Researcher: The target is protein ninG: MAKRKQLIKKLDTVFSQYIRRRYAKNDVAECFTCGKKDHWKKLQCGHFQSRKHYSTRWDETNCQVQCVGCNMFKGGEQYKFGLKLGEKKAKKLYMLAKQTKKIANFELLEMIEYYKNLNASLTTS
The starting nanobody is: QLQLVESGGGLVQAGGSMRLSCAASRNIARLTLGWHRQAPGKQRELVAKIIAKATKYADSVKGRFTISRDNTKNTVYLQMNSLKVEDTAVYYCAAWSPAEARRYWGQGTQVTVSS

Structure prediction before any mutation:
Amino acid sequence: MAKRKQLIKKLDTVFSQYIRRRYAKNDVAECFTCGKKDHWKKLQCGHFQSRKHYSTRWDETNCQVQCVGCNMFKGGEQYKFGLKLGEKKAKKLYMLAKQTKKIANFELLEMIEYYKNLNASLTTS
Amino acid sequence: QLQLVESGGGLVQAGGSMRLSCAASRNIARLTLGWHRQAPGKQRELVAKIIAKATKYADSVKGRFTISRDNTKNTVYLQMNSLKVEDTAVYYCAAWSPAEARRYWGQGTQVTVSS
Repeated sequence: MAKRKQLIKKLDTVFSQYIRRRYAKNDVAECFTCGKKDHWKKLQCGHFQSRKHYSTRWDETNCQVQCVGCNMFKGGEQYKFGLKLGEKKAKKLYMLAKQTKKIANFELLEMIEYYKNLNASLTTS
Repeated sequence: QLQLVESGGGLVQAGGSMRLSCAASRNIARLTLGWHRQAPGKQRELVAKIIAKATKYADSVKGRFTISRDNTKNTVYLQMNSLKVEDTAVYYCAAWSPAEARRYWGQGTQVTVSS
């Protein structure tokens, strides 16, 4: 339990970093729901389907960069989030979130390694 | 849902070269790809893998083996040079989907290195 909890926290960290950086230009990203531009370090990784659903917690469509205003103070702007994803993707994520996904500790480690390498590849631009 | 099919194995003399291929049934661009091997009486071990844009190799094969991929052909390769008798094993193609958190294996191809 303690080791698994630590792995989940590490994965959340590297995954969030990737989500906030993947579309950034000169380290400036744009909030998915309101368009606010800011340095990626000042933005957050927002979830369409809740983080409690492991089937979608680290899904690259379910997670989008959001400013603090949208993510924390406006409930994640879920209506705008869904509209920007589009009906097909939103419905797919809703159904996927209902599914139980069992992820072993070694799979968490492999995900951590993958996103660390992806983040490293982004530093050249 | 992802099928992996290895080819290119066989018999080769020590010091020789061989190239293994692994055809995937779908797009591989967002997958971690690798080769593992299992010699008789031993545990399956990692030989080489591609993680995002990085490659990693087992110490026993560094400088001799090269992993590569061709995303347009959905194929991953293992070029094996300066082969040793110790390289004799069944070689397995592996793919891991970070999105699915799921690993896929091929059926394996025998590589036999004779002295």
How does it sit?

Modeller: Every structure and outcome here is predicted, and none comes from measurement. Numbering runs sequentially along each chain, without an antibody scheme.

The nanobody covers a mostly helical surface. In its CDR2, Ile51 lies against target Glu113, Tyr114 and Asn117, Ala52 against Asn117 and Leu118, and Lys53 against Ser121, while Lys49 and Lys56 form salt bridges with Glu113. In CDR3, Trp96 rests on target Glu107, Glu110 and Met111, Pro98 meets Tyr114, Arg103 pairs with Glu110, and Ala99 makes a backbone hydrogen bond to Lys101. From CDR1, Arg30 pairs with Glu60 in a target loop.

Researcher: What does Ala52→Val do in the binder's CDR2?

Modeller: It gives a predicted gain and becomes the reference. Valine keeps the contacts with target Asn117 and Leu118 and also reaches Tyr114, so its branched hydrophobic side chain probably fills this space better. Elsewhere, binder Arg30 gains a hydrogen bond to Tyr114, while Ala99 loses its bond to target Lys101.

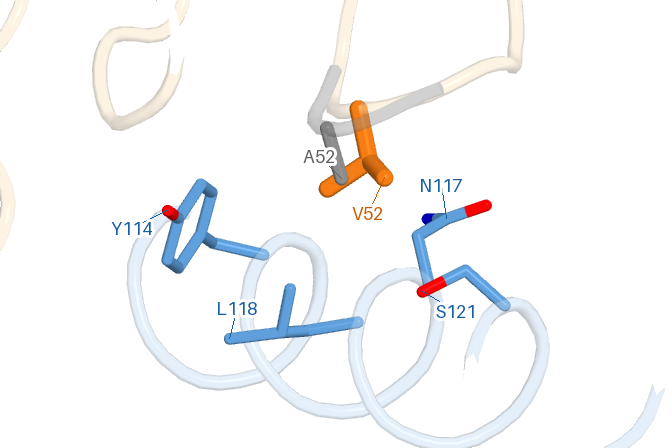
Ala52→Val, with the old side chain gray, the new one orange, and target Tyr114, Asn117, Leu118 and Ser121 blue. In every panel, a dashed line is a polar contact in that particular model; only those that persist from model to model count as bonds in the text.

Researcher: And Arg103→Tyr in CDR3?

Modeller: This variant outperforms the reference in silico and replaces it. Both side chains lie against target Phe106, but the salt bridge to Glu110 becomes a hydrogen bond. An aromatic ring may suit Phe106 while still offering the glutamate a polar partner.

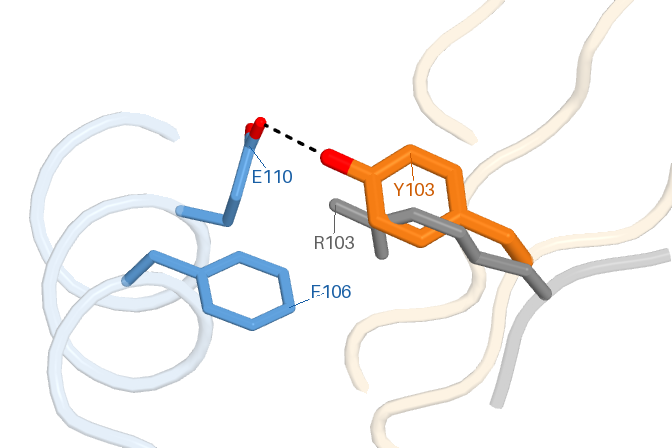
Arg103→Tyr beside target Phe106 and Glu110.

Researcher: What about Ile51→Phe with Val52→Met?

Modeller: The pair brings a large predicted loss. Position 51 trades target Glu113 for Leu118, and Met52 leaves valine's patch for Ser121. Binder Arg30 gains a backbone hydrogen bond to Tyr114, but Lys56 loses its salt bridge and binder Glu100 its backbone bond to target Lys101. The added bulk may displace CDR2, though neither change is isolated.

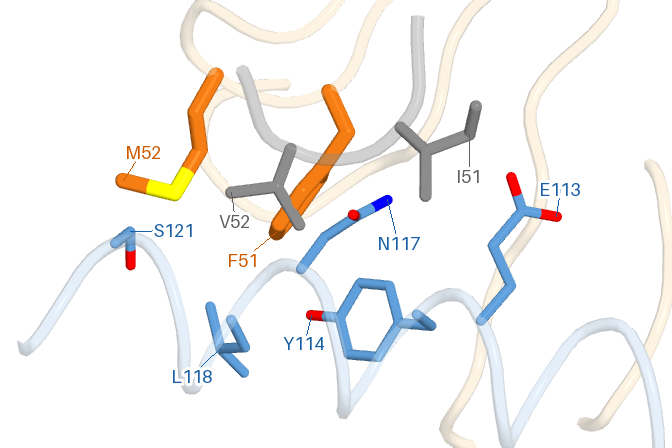
Ile51→Phe and Val52→Met with target Glu113, Tyr114, Asn117, Leu118 and Ser121.

Researcher: How does Arg30→Asn fare in CDR1?

Modeller: It is predicted to diminish binding. Arginine pairs with target Glu60 and hydrogen-bonds to Tyr18 and Tyr114, whereas the short, neutral asparagine only grazes Tyr114. Lost charge or reach could be responsible.

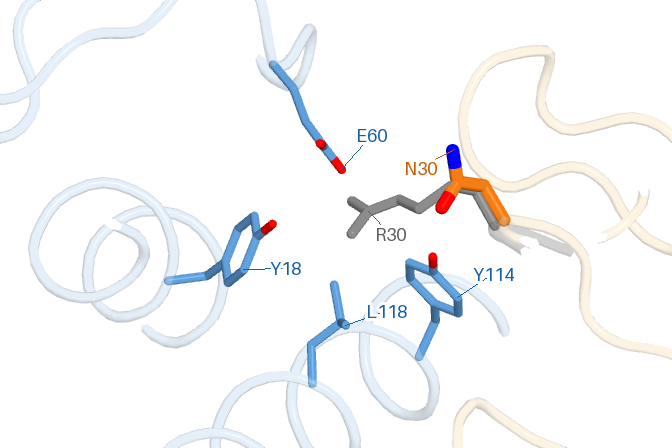
Arg30→Asn among target Tyr18, Glu60, Tyr114 and Leu118.

Researcher: And Lys56→Ser in CDR2?

Modeller: It is predicted to be tolerated, with no real change, so the reference keeps lysine. Serine makes no lasting contact, and target Glu113 loses its salt bridges to binder positions 56 and 49. These may add little, as often happens where water competes for the charges.

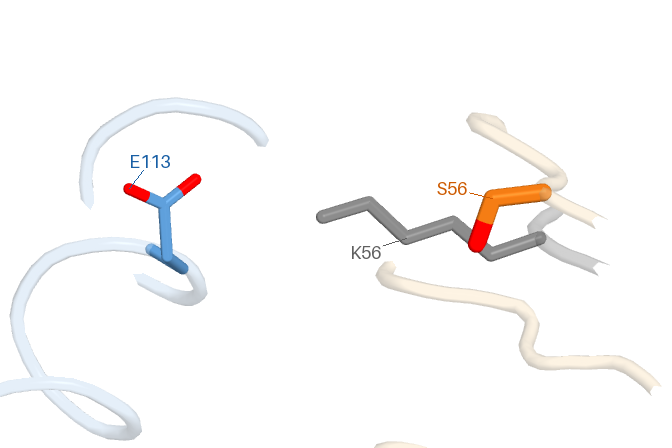
Lys56→Ser near target Glu113.

Researcher: What happens with Ala54→Leu in CDR2 plus Pro98→Leu in CDR3?

Modeller: Together they are predicted to be severely damaging. Ala54 only brushes target Asn117, and Pro98 rests on Tyr114, but the variant cannot be placed reliably on the target. Crowding or the loss of proline's rigidity is possible, and the blame cannot be divided.

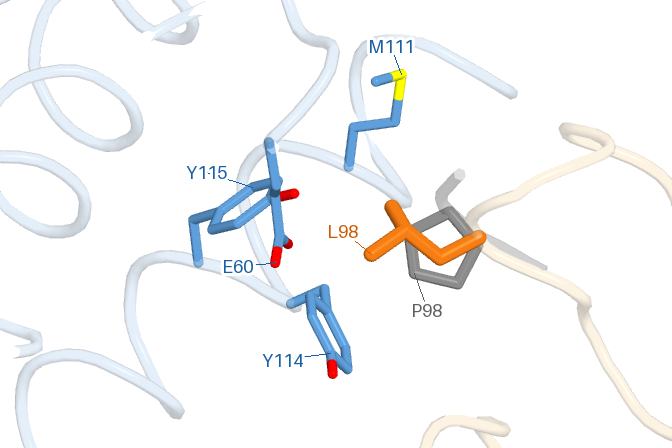
Pro98→Leu with target Glu60, Met111, Tyr114 and Tyr115.

Researcher: How about Tyr103→Lys?

Modeller: It underperforms in silico. Tyrosine's contact with target Phe106 and hydrogen bond to Glu110 disappear, and lysine finds no stable partner. A positive charge alone seems insufficient here.

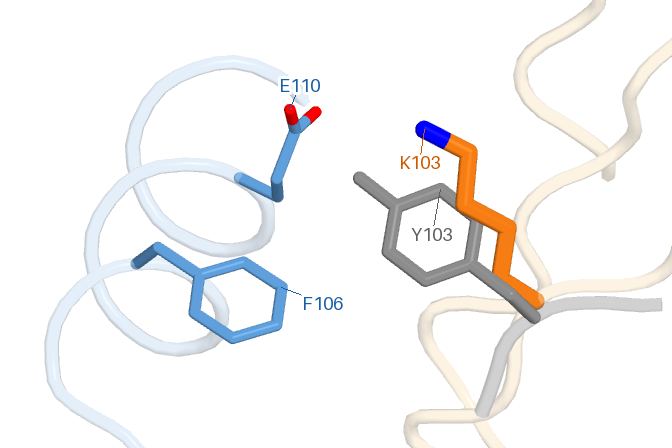
Tyr103→Lys beside target Phe106 and Glu110.

Researcher: And Pro98→Arg?

Modeller: The predicted loss is large. Arginine keeps the contact with target Tyr114, hydrogen-bonds to it, reaches Tyr115 and pairs with Glu60, none of which explains a loss. However, binder Arg30 loses its bond to Tyr114, and Glu100 its backbone bond to target Lys101. Proline may maintain a loop shape that matters more than the added contacts.

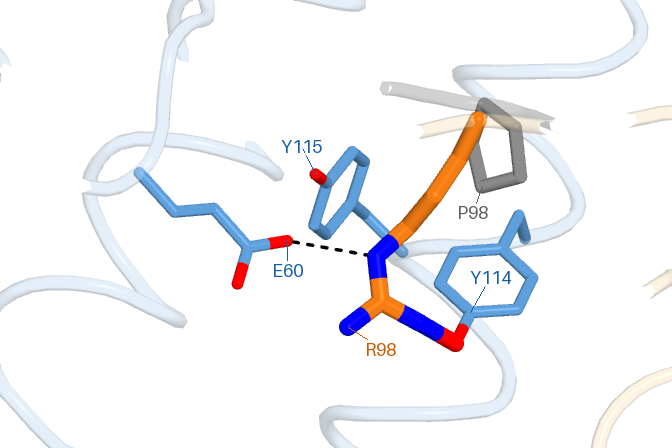
Pro98→Arg with target Glu60, Tyr114 and Tyr115.

Researcher: What does Val52→Ala do?

Modeller: Returning to alanine is predicted to diminish binding sharply. It still touches target Asn117 and Leu118 but no longer Tyr114, and binder Ala99 regaining its backbone bond to Lys101 does not compensate. This supports the inference that valine's extra carbons fill useful space.

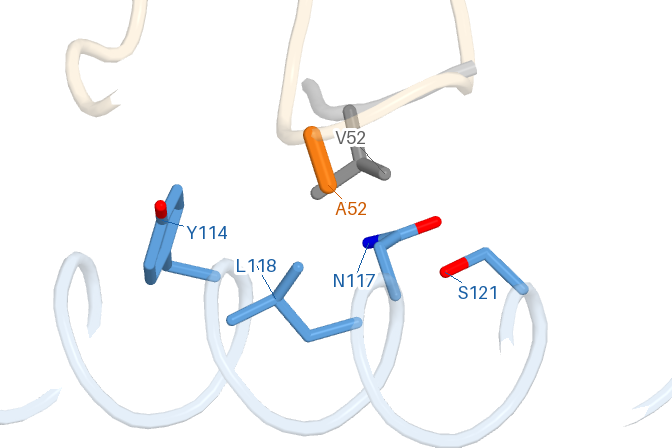
Val52→Ala against target Tyr114, Asn117, Leu118 and Ser121.

Researcher: And next door, Ile51→Arg?

Modeller: That variant badly underperforms in silico. Isoleucine nestles against target Glu113, Tyr114 and Asn117, while arginine yields no dependable bound arrangement. The spot probably suits a compact hydrophobic side chain, despite the nearby negative charge.

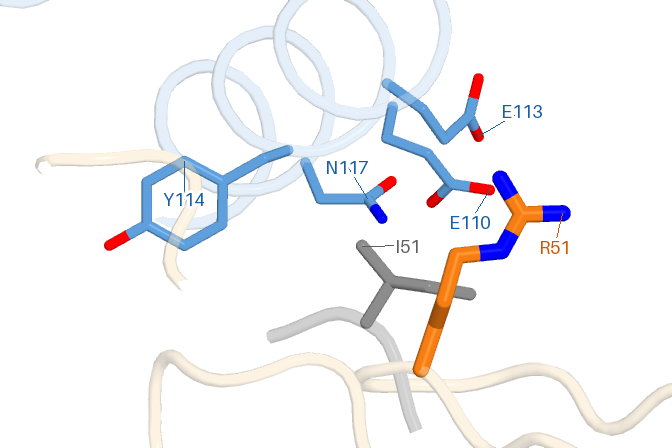
Ile51→Arg with target Glu110, Glu113, Tyr114 and Asn117.

Researcher: What about Thr32→Phe in CDR1 with Ala54→Asn?

Modeller: The combination is predicted to be very damaging. Thr32 just skims target Tyr114, as Ala54 does Asn117, and the variant's placement is uncertain. A lightly touching residue may still lack room to grow, but either change could be responsible.

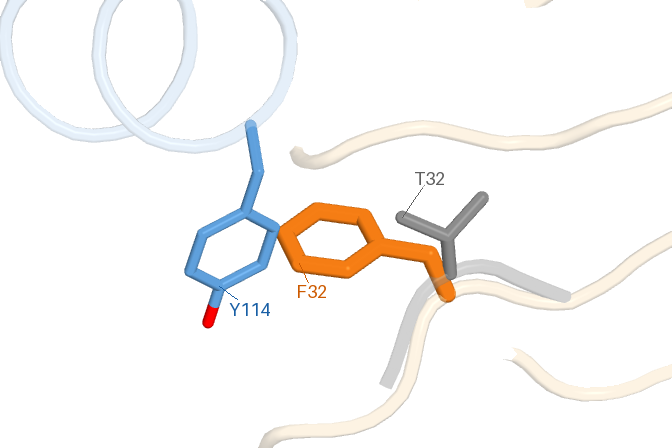
Thr32→Phe near target Tyr114, with the variant laid onto the reference's pose.

Researcher: How does Lys53→Asn do in CDR2?

Modeller: It comes out about level in silico and is not carried forward. In this background either residue only brushes target Ser121, which suggests a peripheral position.

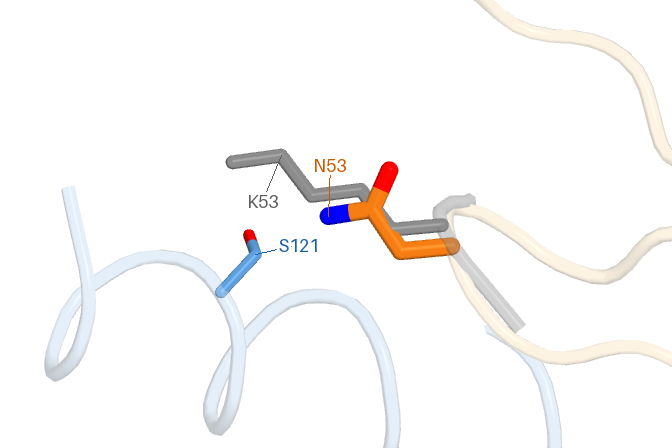
Lys53→Asn beside target Ser121.

Researcher: And Lys49→His in CDR2 with Glu100→Gln in CDR3?

Modeller: They give a large predicted loss. In the reference, Lys49 bridges target Glu110 and Glu113, and Glu100 has its backbone bond to target Lys101. The variant has no trustworthy pose. A shorter, mostly neutral histidine could serve those glutamates poorly, but its effect cannot be separated from glutamine's.

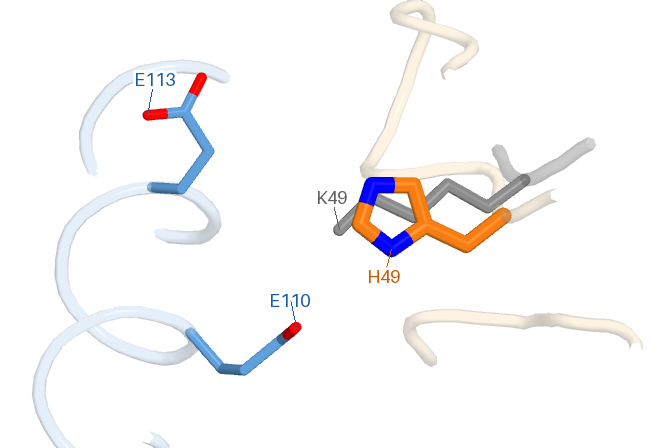
Lys49→His near target Glu110 and Glu113.

Researcher: What about Lys56→Arg with Trp96→Phe in CDR3?

Modeller: This pair is predicted to boost binding greatly, and the variant becomes the reference. Arg56 keeps the salt bridge to target Glu113. Phe96 lies on Glu107 and Glu110 and also meets Met111, which tryptophan misses in the preceding reference. The smaller ring may seat better, though arginine could share the credit.

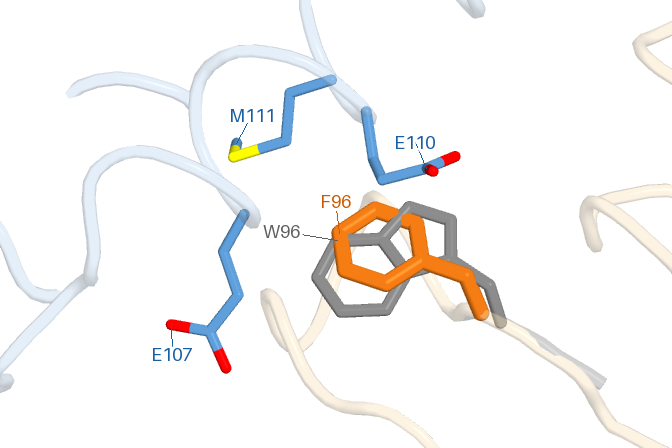
Trp96→Phe against target Glu107, Glu110 and Met111.

Researcher: How does Arg30→Lys compare?

Modeller: It is predicted to be tolerated, with little difference, and arginine stays. Lysine gives up the hydrogen bonds to target Tyr18 and Tyr114 and only grazes Glu60 and Tyr114. Given the loss with asparagine, a long, positive side chain near Glu60 may matter more than those particular bonds.

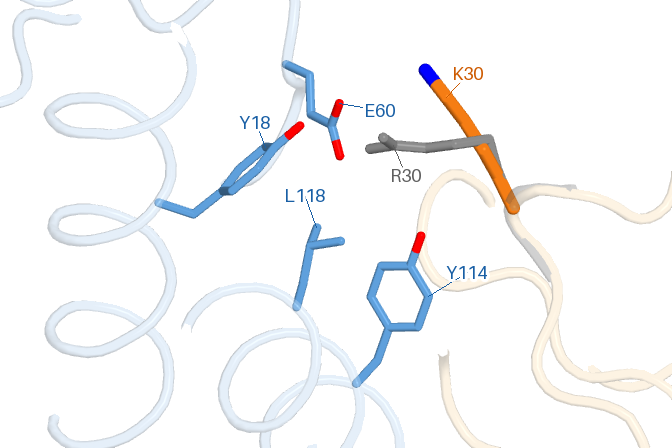
Arg30→Lys among target Tyr18, Glu60, Tyr114 and Leu118.

Researcher: And Tyr103→Arg?

Modeller: The prediction is essentially unchanged, so tyrosine remains. A salt bridge to target Glu110 replaces the ring's contacts with Phe106 and Glu110 and its hydrogen bond. Tyrosine's earlier advantage does not show in this background, and the contacts do not say why.

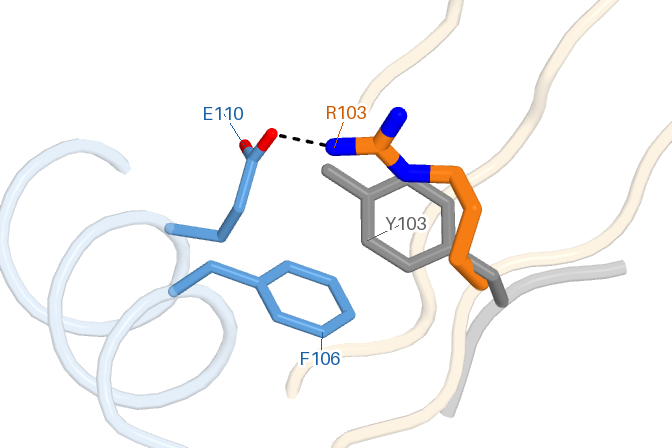
Tyr103→Arg beside target Phe106 and Glu110.

Researcher: What does Phe96→Tyr do?

Modeller: It underperforms by a wide margin in silico. The ring keeps its contacts with target Glu107, Glu110 and Met111 and adds a hydrogen bond to the Glu107 backbone, so contacts alone do not explain this. The hydroxyl may cost more to strip of water than that bond repays.

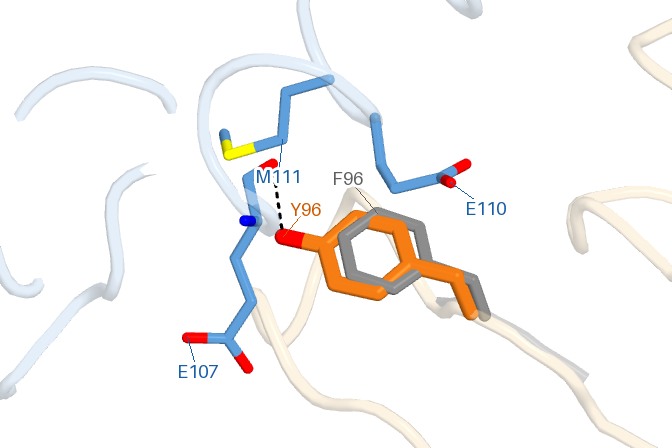
Phe96→Tyr against target Glu107, Glu110 and Met111.

Researcher: And Phe96→Ala?

Modeller: This is a large predicted loss. Alanine holds none of the ring's contacts, binder Ile51 loses touch with target Tyr114, and Tyr103 loses its hydrogen bond to Glu110. The ring appears to steady the wider interface.

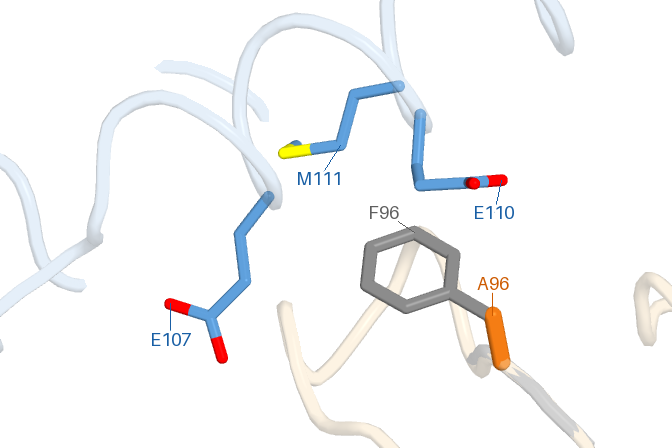
Phe96→Ala with target Glu107, Glu110 and Met111.

Researcher: Which design is best overall?

Modeller: The one carrying Ala52→Val, Lys56→Arg, Trp96→Phe and Arg103→Tyr. It far outperforms the start in silico, with a confidently predicted interface.
Its sequence is: QLQLVESGGGLVQAGGSMRLSCAASRNIARLTLGWHRQAPGKQRELVAKIIVKATRYADSVKGRFTISRDNTKNTVYLQMNSLKVEDTAVYYCAAFSPAEARYYWGQGTQVTVSS

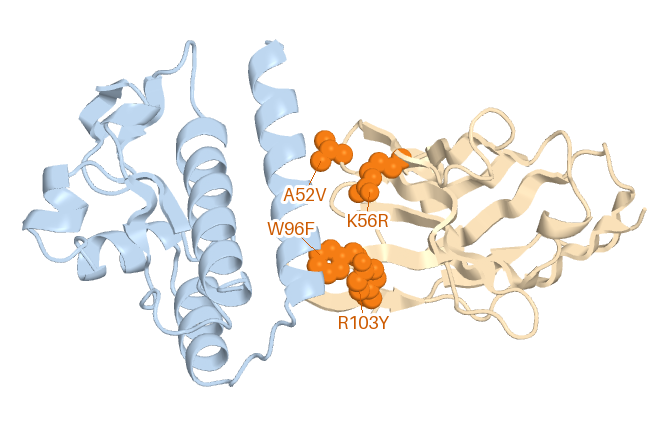
The final complex, with the target pale blue, the binder pale orange, and side chains that differ from the start as orange spheres.

Researcher: So what does this target want from a binder?

Modeller: The predictions favor closely fitted hydrophobic side chains on its helical surface: binder Phe96 against target Glu107, Glu110 and Met111, and binder Ile51, Val52 and Pro98 around target Tyr114. Around these, they favor arginine or lysine at binder position 30 near Glu60, and tyrosine or, in the final background, arginine at 103 near Glu110. Binder Lys49 and Arg56 complement the target's glutamates, although their individual worth is unresolved, while position 53 accepts asparagine and 56 accepts serine.

The predictions disfavor alanine at 52 or 96, tyrosine at 96, arginine at 51 or 98, asparagine at 30, lysine at 103, and enlarging 51 and 52 together. On this surface, fit appears to count for more than extra polar contacts.